Designing a minibinder for a Bacillota DNA cytosine methyltransferase

The surface this binder covers is made of an exposed strand, the loops around it and a nearby stretch of helix. It belongs to a DNA cytosine methyltransferase from Bacillota, possibly just one domain of the enzyme. All structures and changes in binding described here come from computation, not measurement.

Target sequence: MEQIRITKEMRYADGKDGKANDLIRPRFFVWENVPGAFSSQNGEDFKAVLEESIRIADHTVSVPRPAGGVWKSAGCILGREFSLAWRVLDAQYWGVAQRRKRIFLVADFGGHTAPKILFEQDRLLGNT

Starting binder, 88 residues: MSEEYELVKRDGDLTIYMRIDDDGNVIFKVINERKGTRYILRFFLDSGILELIDADEDFEGFPIYVDKNLSNEEKKKLVIDSLPLLLQ

Predicted starting complex, target first:
């Protein structure tokens, strides 16, 4: 999967001028996959996605395996200057006739907005 | 007991209290004053795991992992600052 590598290379190039971390672009990374990714390689494949995504911002962070050994359908990781969140969404919530669940993962390399982006639904659900 | 809650933040409708439990873990009590709801969370400083213990409403808790390499003060501040975003 080359998206992580490309994002890392782009941020390296953009950050060479010494700008503040929250100004380095791209600031966000979005990853999408089928729910089978949670269980692939006994959960190690999803752990690797989390750690490789975080390494774009901070190469020192490790992600522990979940209690009980099974990844939950949602989660959040917070660091000093980054955030990451994931959530399973049903494709029919996007107006698609097919009923397909997808994992969506958002990383924010310059702040703590990933959980807000992924878990705020007022635009999608038409808040009353 | 010297483990009484202290107020650590007010943010919009949320009021956040904190105390230390007998094992040295952090216990957060978060009150949503608009909804009238209460959340109790435990934060394990060593592992960086924040978990929901109790809530007045059905709430599918998801795990919150804080970078365990941060200092304990940084971990606590990050959780306190993030709870309003997570519990809205």
């Amino acid at each position: 999967m080359e998206q992580i590598r490309i994002t890392k290379e782009m941020r390296y190039a953009d950050g060479k001028d010494g700008k503040a971390n929250d100004l380095i672009r791209p600031r966000f990374f979005v990853w999408e996959n089928v729910p089978g990714a949670f269980s692939s390689q006994n959960g190690e494949d999803f752990k690797a996605v989390l750690e490789e995504s975080i390494r774009i911002a901070d190469h020192t962070v490790s992600v522990p395996r979940p209690a009980g050994g099974v990844w939950k359908s949602a989660g959040c990781i917070l660091g000093r200057e980054f955030s990451l969140a994931w959530r399973v969404l049903d494709a029919q919530y996007w107006g698609v006739a097919q009923r397909r669940k997808r994992i969506f993962l958002v990383a924010d390399f310059g702040g703590h907005t990933a959980p807000k982006i992924l878990f705020e639904q007022d635009r999608l659900l038409g808040n009353t | 007991m010297s483990e009484e809650y202290e107020l650590v933040k007010r943010d919009g409708d949320l009021t956040i209290y904190m105390r230390i439990d007998d094992d040295g873990n952090v216990i957060f009590k978060v009150i949503n004053e608009r909804k009238g709801t209460r959340y109790i969370l435990r934060f394990f400083l060593d592992s960086g795991i924040l978990e929901l213990i109790d809530a007045d409403e059905d709430f599918e808790g998801f795990p919150i992992y804080v970078d365990k390499n941060l200092s304990n003060e940084e971990k606590k501040k990050l959780v306190i600052d993030s709870l309003p975003l997570l519990l809205q």

Each variant is built on the baseline, meaning the best design so far, and compared with it. Replacements are always in the binder, and target residues are marked as such.

1. Tyr65, on a binder strand, rests against target Pro64 and Ile77. In the binder's helix, Glu74 forms a salt bridge with target Arg80, and Leu78 meets target Leu78, Gly79 and His112. Is the Tyr65→Ile/Glu74→Leu/Leu78→Trp variant worse at binding than the baseline? Yes, it is predicted to be far worse. Ile65 keeps the tyrosine's partners and backbone hydrogen bonds, but Leu74 only grazes target Arg80, Trp78 loses target Gly79, and the binder shifts. The missing salt bridge and the bulky tryptophan are both plausible causes.

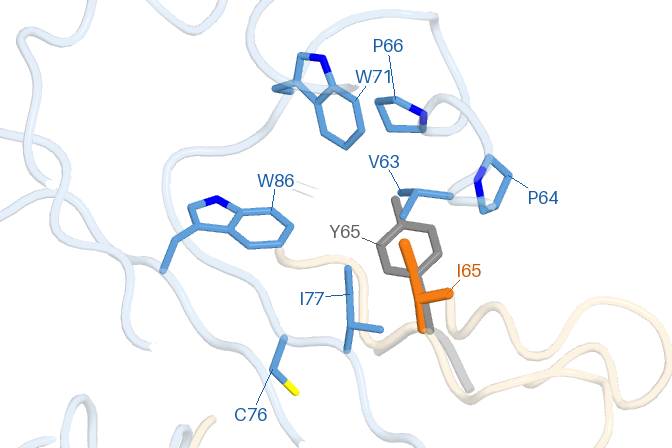
Tyr65→Ile near target Pro64, Cys76 and Ile77, with the old side chain in gray, the new one in orange and target residues in blue. Only one of the repeated predictions is pictured each time, with dashes for its possible hydrogen bonds; some don't hold up in repeat predictions, and the text doesn't count them.

2. The binder's loop residue Phe62 lies over target Ala74, Gly75, Cys76 and Phe119, while its Leu70 and Glu74 both engage target Arg80. After Phe62→Ile/Leu70→Ala/Glu74→Gln, does the binder hold the target more or less avidly? Far less avidly, the prediction says. No reliable bound arrangement emerges, so the new contacts are unknown. An aromatic ring, a hydrophobic side chain and a charge disappear together, and any of them could matter.

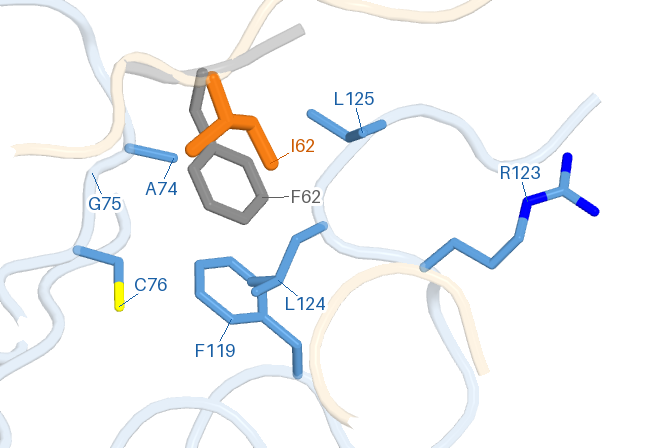
Phe62→Ile near target Ala74, Gly75, Cys76 and Phe119.

3. Leu70 sits in the loop leading to the binder's helix and leans against target Arg80. Does Leu70→Val alone reduce affinity? Yes, predicted affinity drops sharply, and the binder's placement becomes uncertain. Valine is shorter and branches next to the backbone, so it may fail to reach the hydrocarbon stem of the arginine, or may suit the loop poorly. Losing this leucine could also be enough to explain the previous variant.

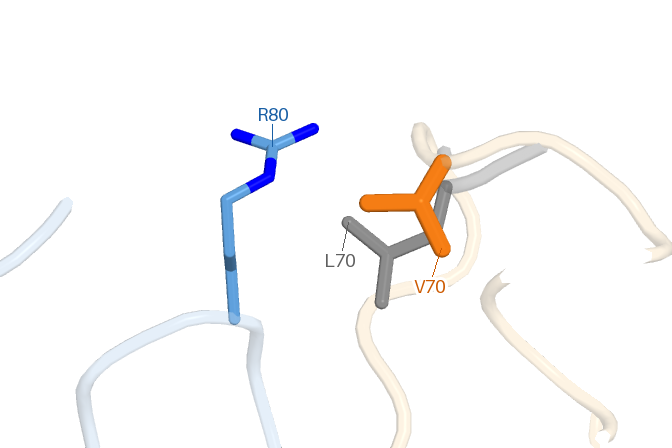
Leu70→Val beside target Arg80, with the variant laid onto the earlier design's pose.

4. Binder Phe62 covers target Ala74 to Cys76 and Phe119, binder Glu74 pairs with target Arg80, and binder Leu78 meets target Leu78, Gly79 and His112. Would you keep the Phe62→Tyr/Glu74→Lys/Leu78→Arg variant or drop it? Drop it, since predicted binding suffers. Tyr62 retains only target Ala74 and adds target Leu124. Arg78 hydrogen-bonds to target His112 and the backbone of target Gly79 and Arg80, but Lys74 puts a positive charge beside that same arginine. Repulsion may outweigh the new bonds, though no replacement is tested separately.

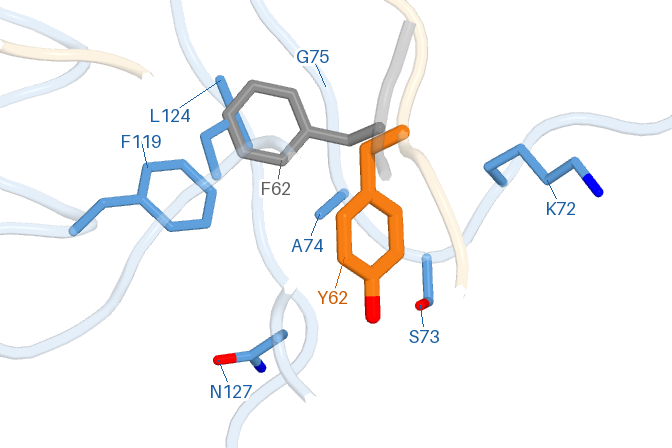
Phe62→Tyr near target Ala74, Gly75, Phe119 and Leu124.

5. Leu86, near the end of the binder's helix, touches target Pro115. Does the Leu86→Ile variant outperform the baseline? No, they are predicted to perform alike. Ile86 makes no lasting contact, but binder Leu85 now meets target Pro115, perhaps making up for it.

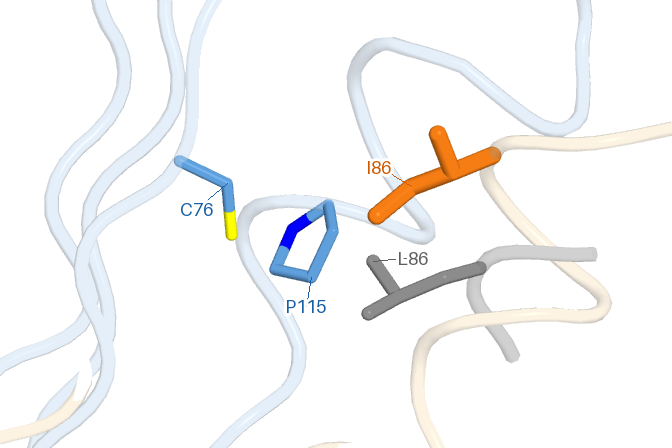
Leu86→Ile near target Cys76 and Pro115.

6. The binder's strand residue Ile64 brushes target Cys76 and Leu78. In the following loop, Lys68 grazes target Ser62 and Leu70 leans on target Arg80. If the baseline acquired Ile64→Asp/Lys68→Asp/Leu70→Asn, which way would binding move? Steeply downward in the prediction, with no dependable complex to inspect. Aspartate is probably a poor neighbor for nonpolar target residues, but the loss of binder Leu70 might suffice by itself.

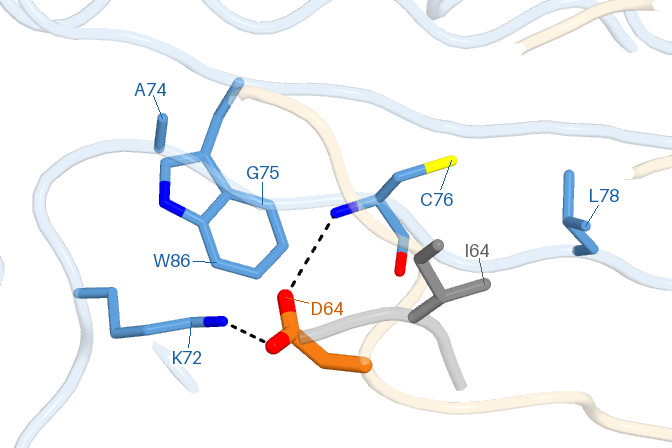
Ile64→Asp near target Cys76, Leu78 and Trp86.

7. Phe59 lies in a binder loop and has no consistent contact with the target. Is the Phe59→Ile variant worse at binding? No, the computed results are comparable. Ile59 also stays clear. The binder shifts, and its Leu86 takes over from its Phe62 against target Phe119, so gains and losses may cancel.

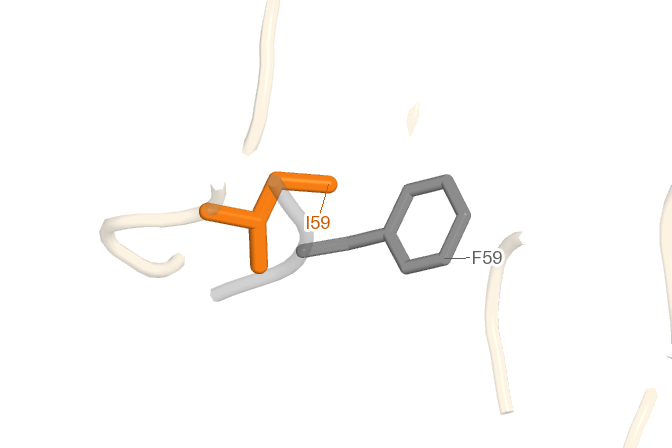
Phe59→Ile, with no target residue close enough to be drawn.

8. Binder Leu86 has target Pro115 as its partner. After Leu86→Phe, is the target bound more or less avidly? Apparently neither, as modelled binding looks unchanged. The larger ring reaches target Cys76 and Phe119 as well as Pro115, while small contacts come and go elsewhere. Extra hydrophobic coverage from this position seems to add little.

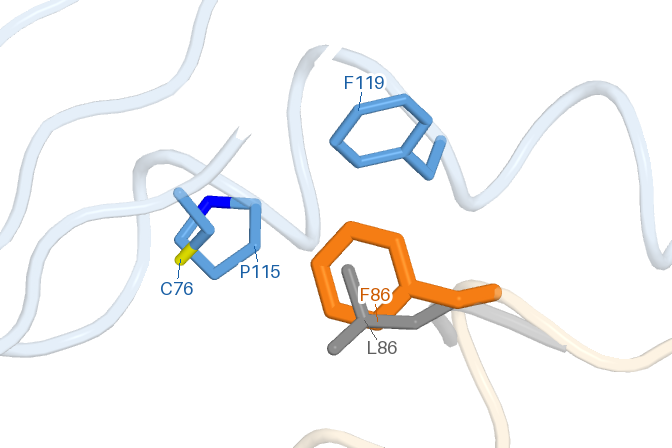
Leu86→Phe near target Cys76, Pro115 and Phe119, with the old binder laid onto the new pose.

9. Binder Ile64 lightly touches target Cys76 and Leu78, binder Lys68 skims target Ser62, and binder Leu86 meets target Pro115. Does Ile64→Val/Lys68→Leu/Leu86→Met reduce affinity? No, it leaves predicted affinity about as is. Val64 settles more firmly against the same partners, Leu68 makes no regular contact, and Met86 just reaches target Cys76 and Pro115. These positions appear to tolerate such nonpolar substitutes.

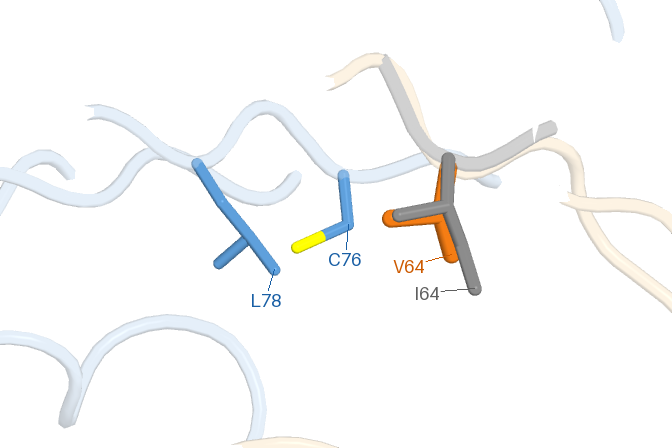
Ile64→Val beside target Cys76 and Leu78.

10. Pro63, in the binder strand that pairs with the target, touches target Lys72 and shares a backbone hydrogen bond with target Cys76. Binder Lys29 and Glu73 make no sustained contact. Would you keep the Lys29→Glu/Pro63→Ser/Glu73→Asp variant or drop it? Keep it, because predicted binding improves, and it becomes the baseline. Ser63 adds a backbone hydrogen bond with target Ala74 and touches target Trp86. The binder shifts, bringing its Ile49 against target Pro64 and its Ile64 against target Cys76. Serine has the backbone NH that proline lacks, which likely extends the strand pairing. Glu29 and Asp73 remain out of contact, but their contribution cannot be excluded.

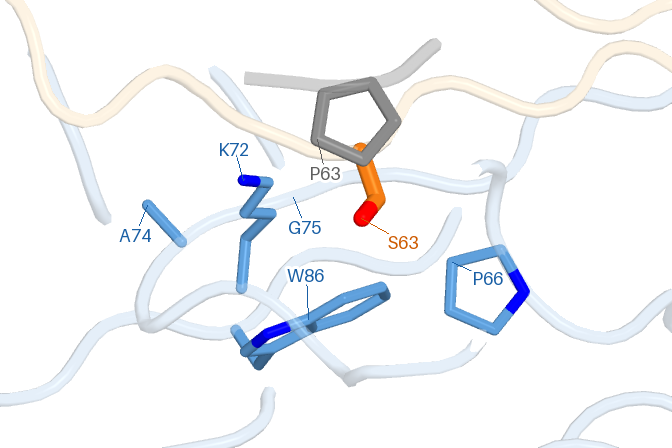
Pro63→Ser near target Lys72, Ala74, Gly75 and Trp86.

11. In this baseline, binder Ile49 touches target Pro64 from a strand, while in the binder's loops Glu60 hydrogen-bonds to target Ser73 and Leu70 meets target Gly79 and Arg80. Does the Ile49→Val/Glu60→Arg/Leu70→Phe variant outperform it? No, the predictions are about level. Val49 and Phe70 keep their partners, and Arg60 trades the hydrogen bond for glancing contacts. Unlike valine, phenylalanine may be long enough to do leucine's job at position 70.

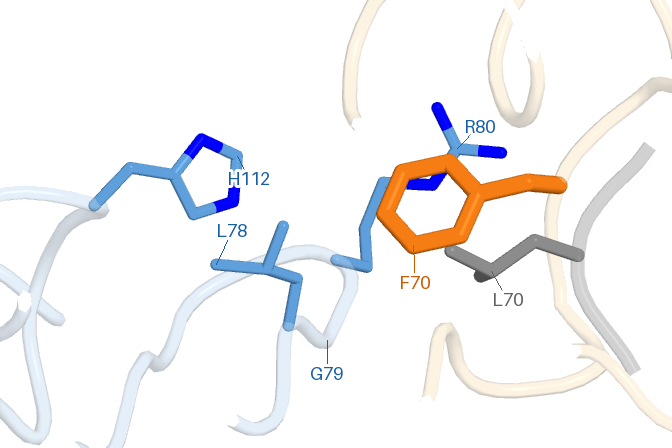
Leu70→Phe near target Leu78, Gly79, Arg80 and His112.

12. The binder's loop residue Asp67 shares a backbone hydrogen bond with target Leu78 and lies near the like-charged target Asp58. If the baseline acquired Asp67→Trp, which way would binding move? Probably nowhere, as it is computed to stay flat. Trp67 keeps the backbone bond, removes the like charge and lies against target Thr60 and Val61. The contacts do not explain why this brings no gain.

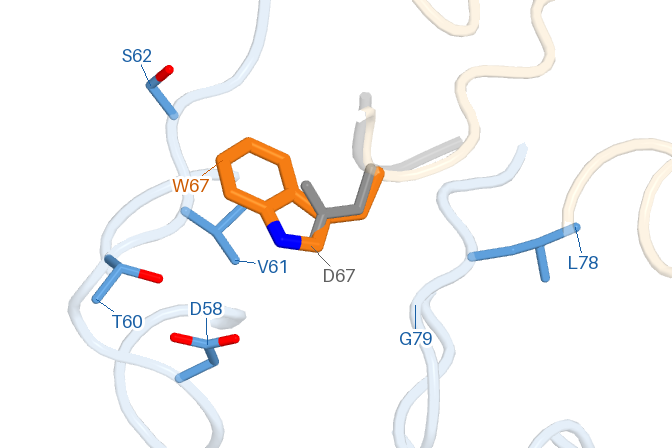
Asp67→Trp near target Asp58, Thr60, Val61 and Leu78.

13. Binder Leu70 meets target Gly79 and Arg80. Along the binder's helix, Leu78 touches target Leu78 and His112, and Leu85 touches target Pro115 and Lys116. Is the Leu70→Phe/Leu78→Ile/Leu85→Ser variant worse at binding? Yes, far worse by prediction, and the binder cannot be placed with confidence. Phe70 is tolerated in variant 11, so suspicion falls on the helix replacements. Isoleucine changes the shape of one hydrophobic contact, and serine would largely remove another.

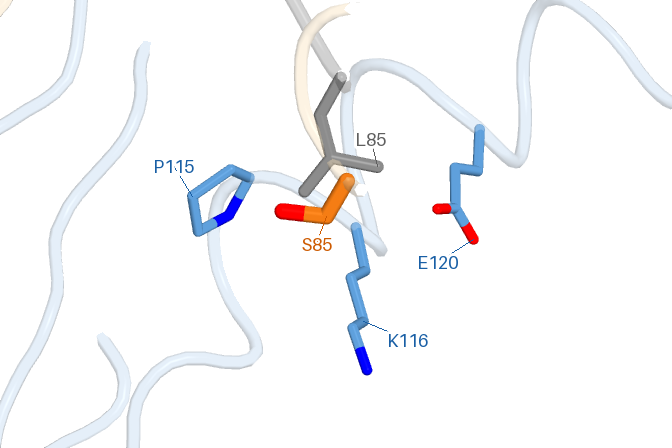
Leu85→Ser near target Pro115, Lys116 and Glu120.

14. The binder's own Asp58 sits in a loop without a persistent target partner. After Asp58→Pro, does it bind more or less avidly? Neither, judging by the prediction. Pro58 finds no partner either, and the loop seems to accept its rigidity.

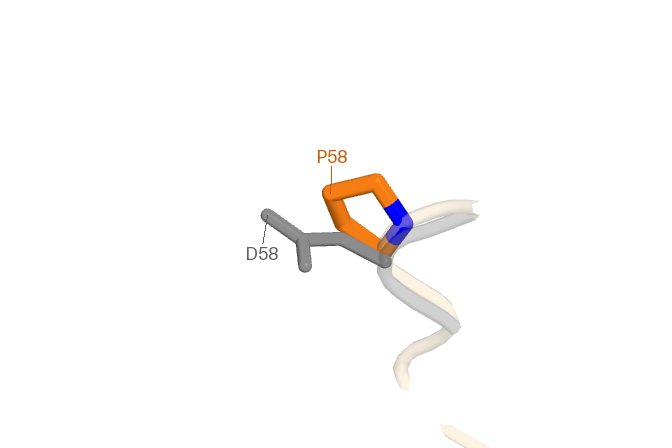
Asp58→Pro, with no target residue near enough to show.

15. Ser82, in the binder's helix, only just reaches target Leu78. Does Ser82→Val reduce affinity? No, it raises predicted affinity, and this variant becomes the baseline. Val82 nestles against target Leu78 and Pro115. Its methyl groups probably fill a nonpolar gap that the small, polar serine leaves open, and here the gain belongs to a single replacement.

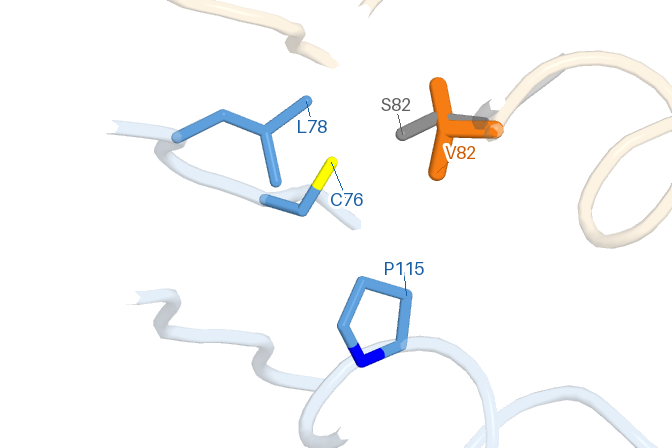
Ser82→Val near target Cys76, Leu78 and Pro115.

16. Lys35, Asp58 and Gly61 lie in binder loops, none in regular contact with the target. Would you keep the Lys35→Arg/Asp58→Pro/Gly61→Pro variant or drop it? Either would do, since predicted binding hardly shifts, so the baseline stays. Pro58 makes a backbone hydrogen bond with target Gly126, and Pro61 touches target Lys72. Those gains may be offset as Arg35 approaches the like-charged target Arg123 and binder Leu85 loses target Glu120.

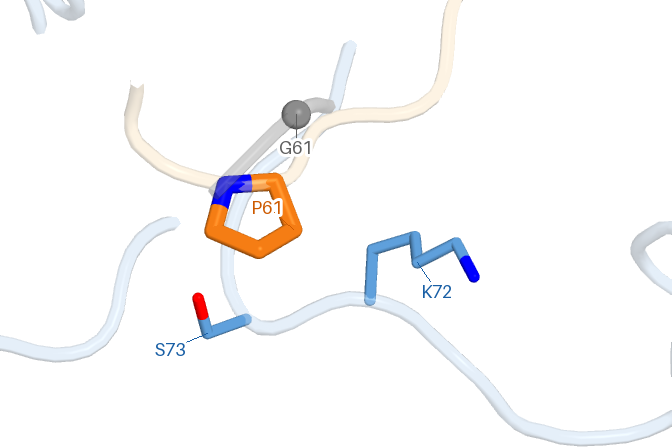
Gly61→Pro near target Lys72 and Ser73.

17. Leu87, just past the binder's helix, has no stable target contact. Does the Leu87→Phe variant outperform the baseline? No, they are expected to bind alike. Phe87 likewise stays off the target, which probably explains the result, although binder Phe62 loses its contact with target Ala74.

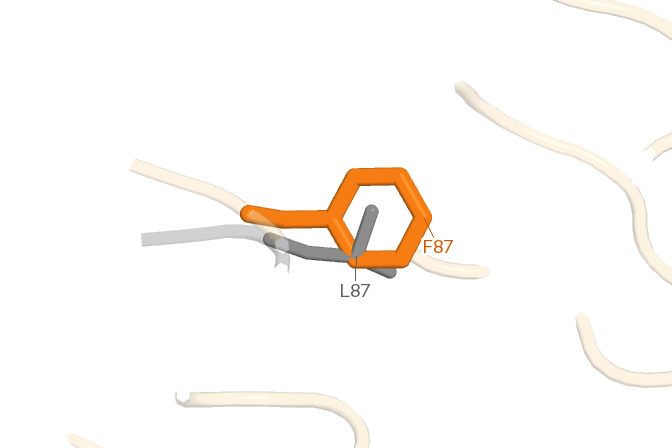
Leu87→Phe, with no target residue within drawing range.

The best design overall is variant 15, which carries Lys29→Glu/Pro63→Ser/Glu73→Asp/Ser82→Val. It is predicted to bind far better than the starting binder, and its interface is modelled with confidence.

Final sequence: MSEEYELVKRDGDLTIYMRIDDDGNVIFEVINERKGTRYILRFFLDSGILELIDADEDFEGFSIYVDKNLSNDEKKKLVIDVLPLLLQ

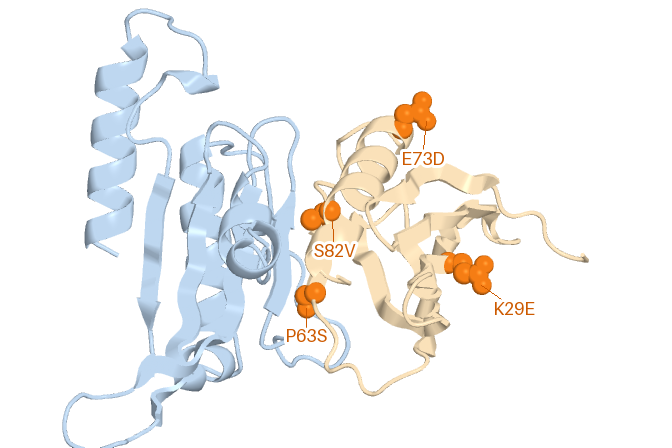
The whole final complex, with the target in pale blue, the binder in pale orange and side chains that differ from the start as orange spheres.

What does this target want from a binder? The predictions favor a paired strand, with binder Ser63, Tyr65 and Asp67 making backbone hydrogen bonds to target Ala74, Cys76 and Leu78. Position 63 appears best served by a residue with a free backbone NH. Nonpolar side chains flank the pairing: binder Ile49 and Tyr65 against target Pro64, binder Phe62 against target Ala74, and binder Ile64 and Val66 against target Cys76 and Leu78, respectively.

They also favor a hydrophobic helix face, with binder Leu78, Val82 and Leu85 covering target Leu78, His112 and Pro115. Valine in place of serine at position 82 is the clearest isolated gain. Target Arg80 seems to want a long hydrophobic residue at binder position 70, leucine or perhaps phenylalanine, and an acidic partner at position 74.

The predictions argue against shortening binder Leu70. They also caution against replacing binder Phe62, Glu74, Leu78 or Leu85, or putting a charge at position 64, though that evidence comes only from combined replacements. Binder position 86 accepts several hydrophobic side chains, and the replacements tried at 58, 59, 67 and 87 bring no predicted benefit, even where they add contacts.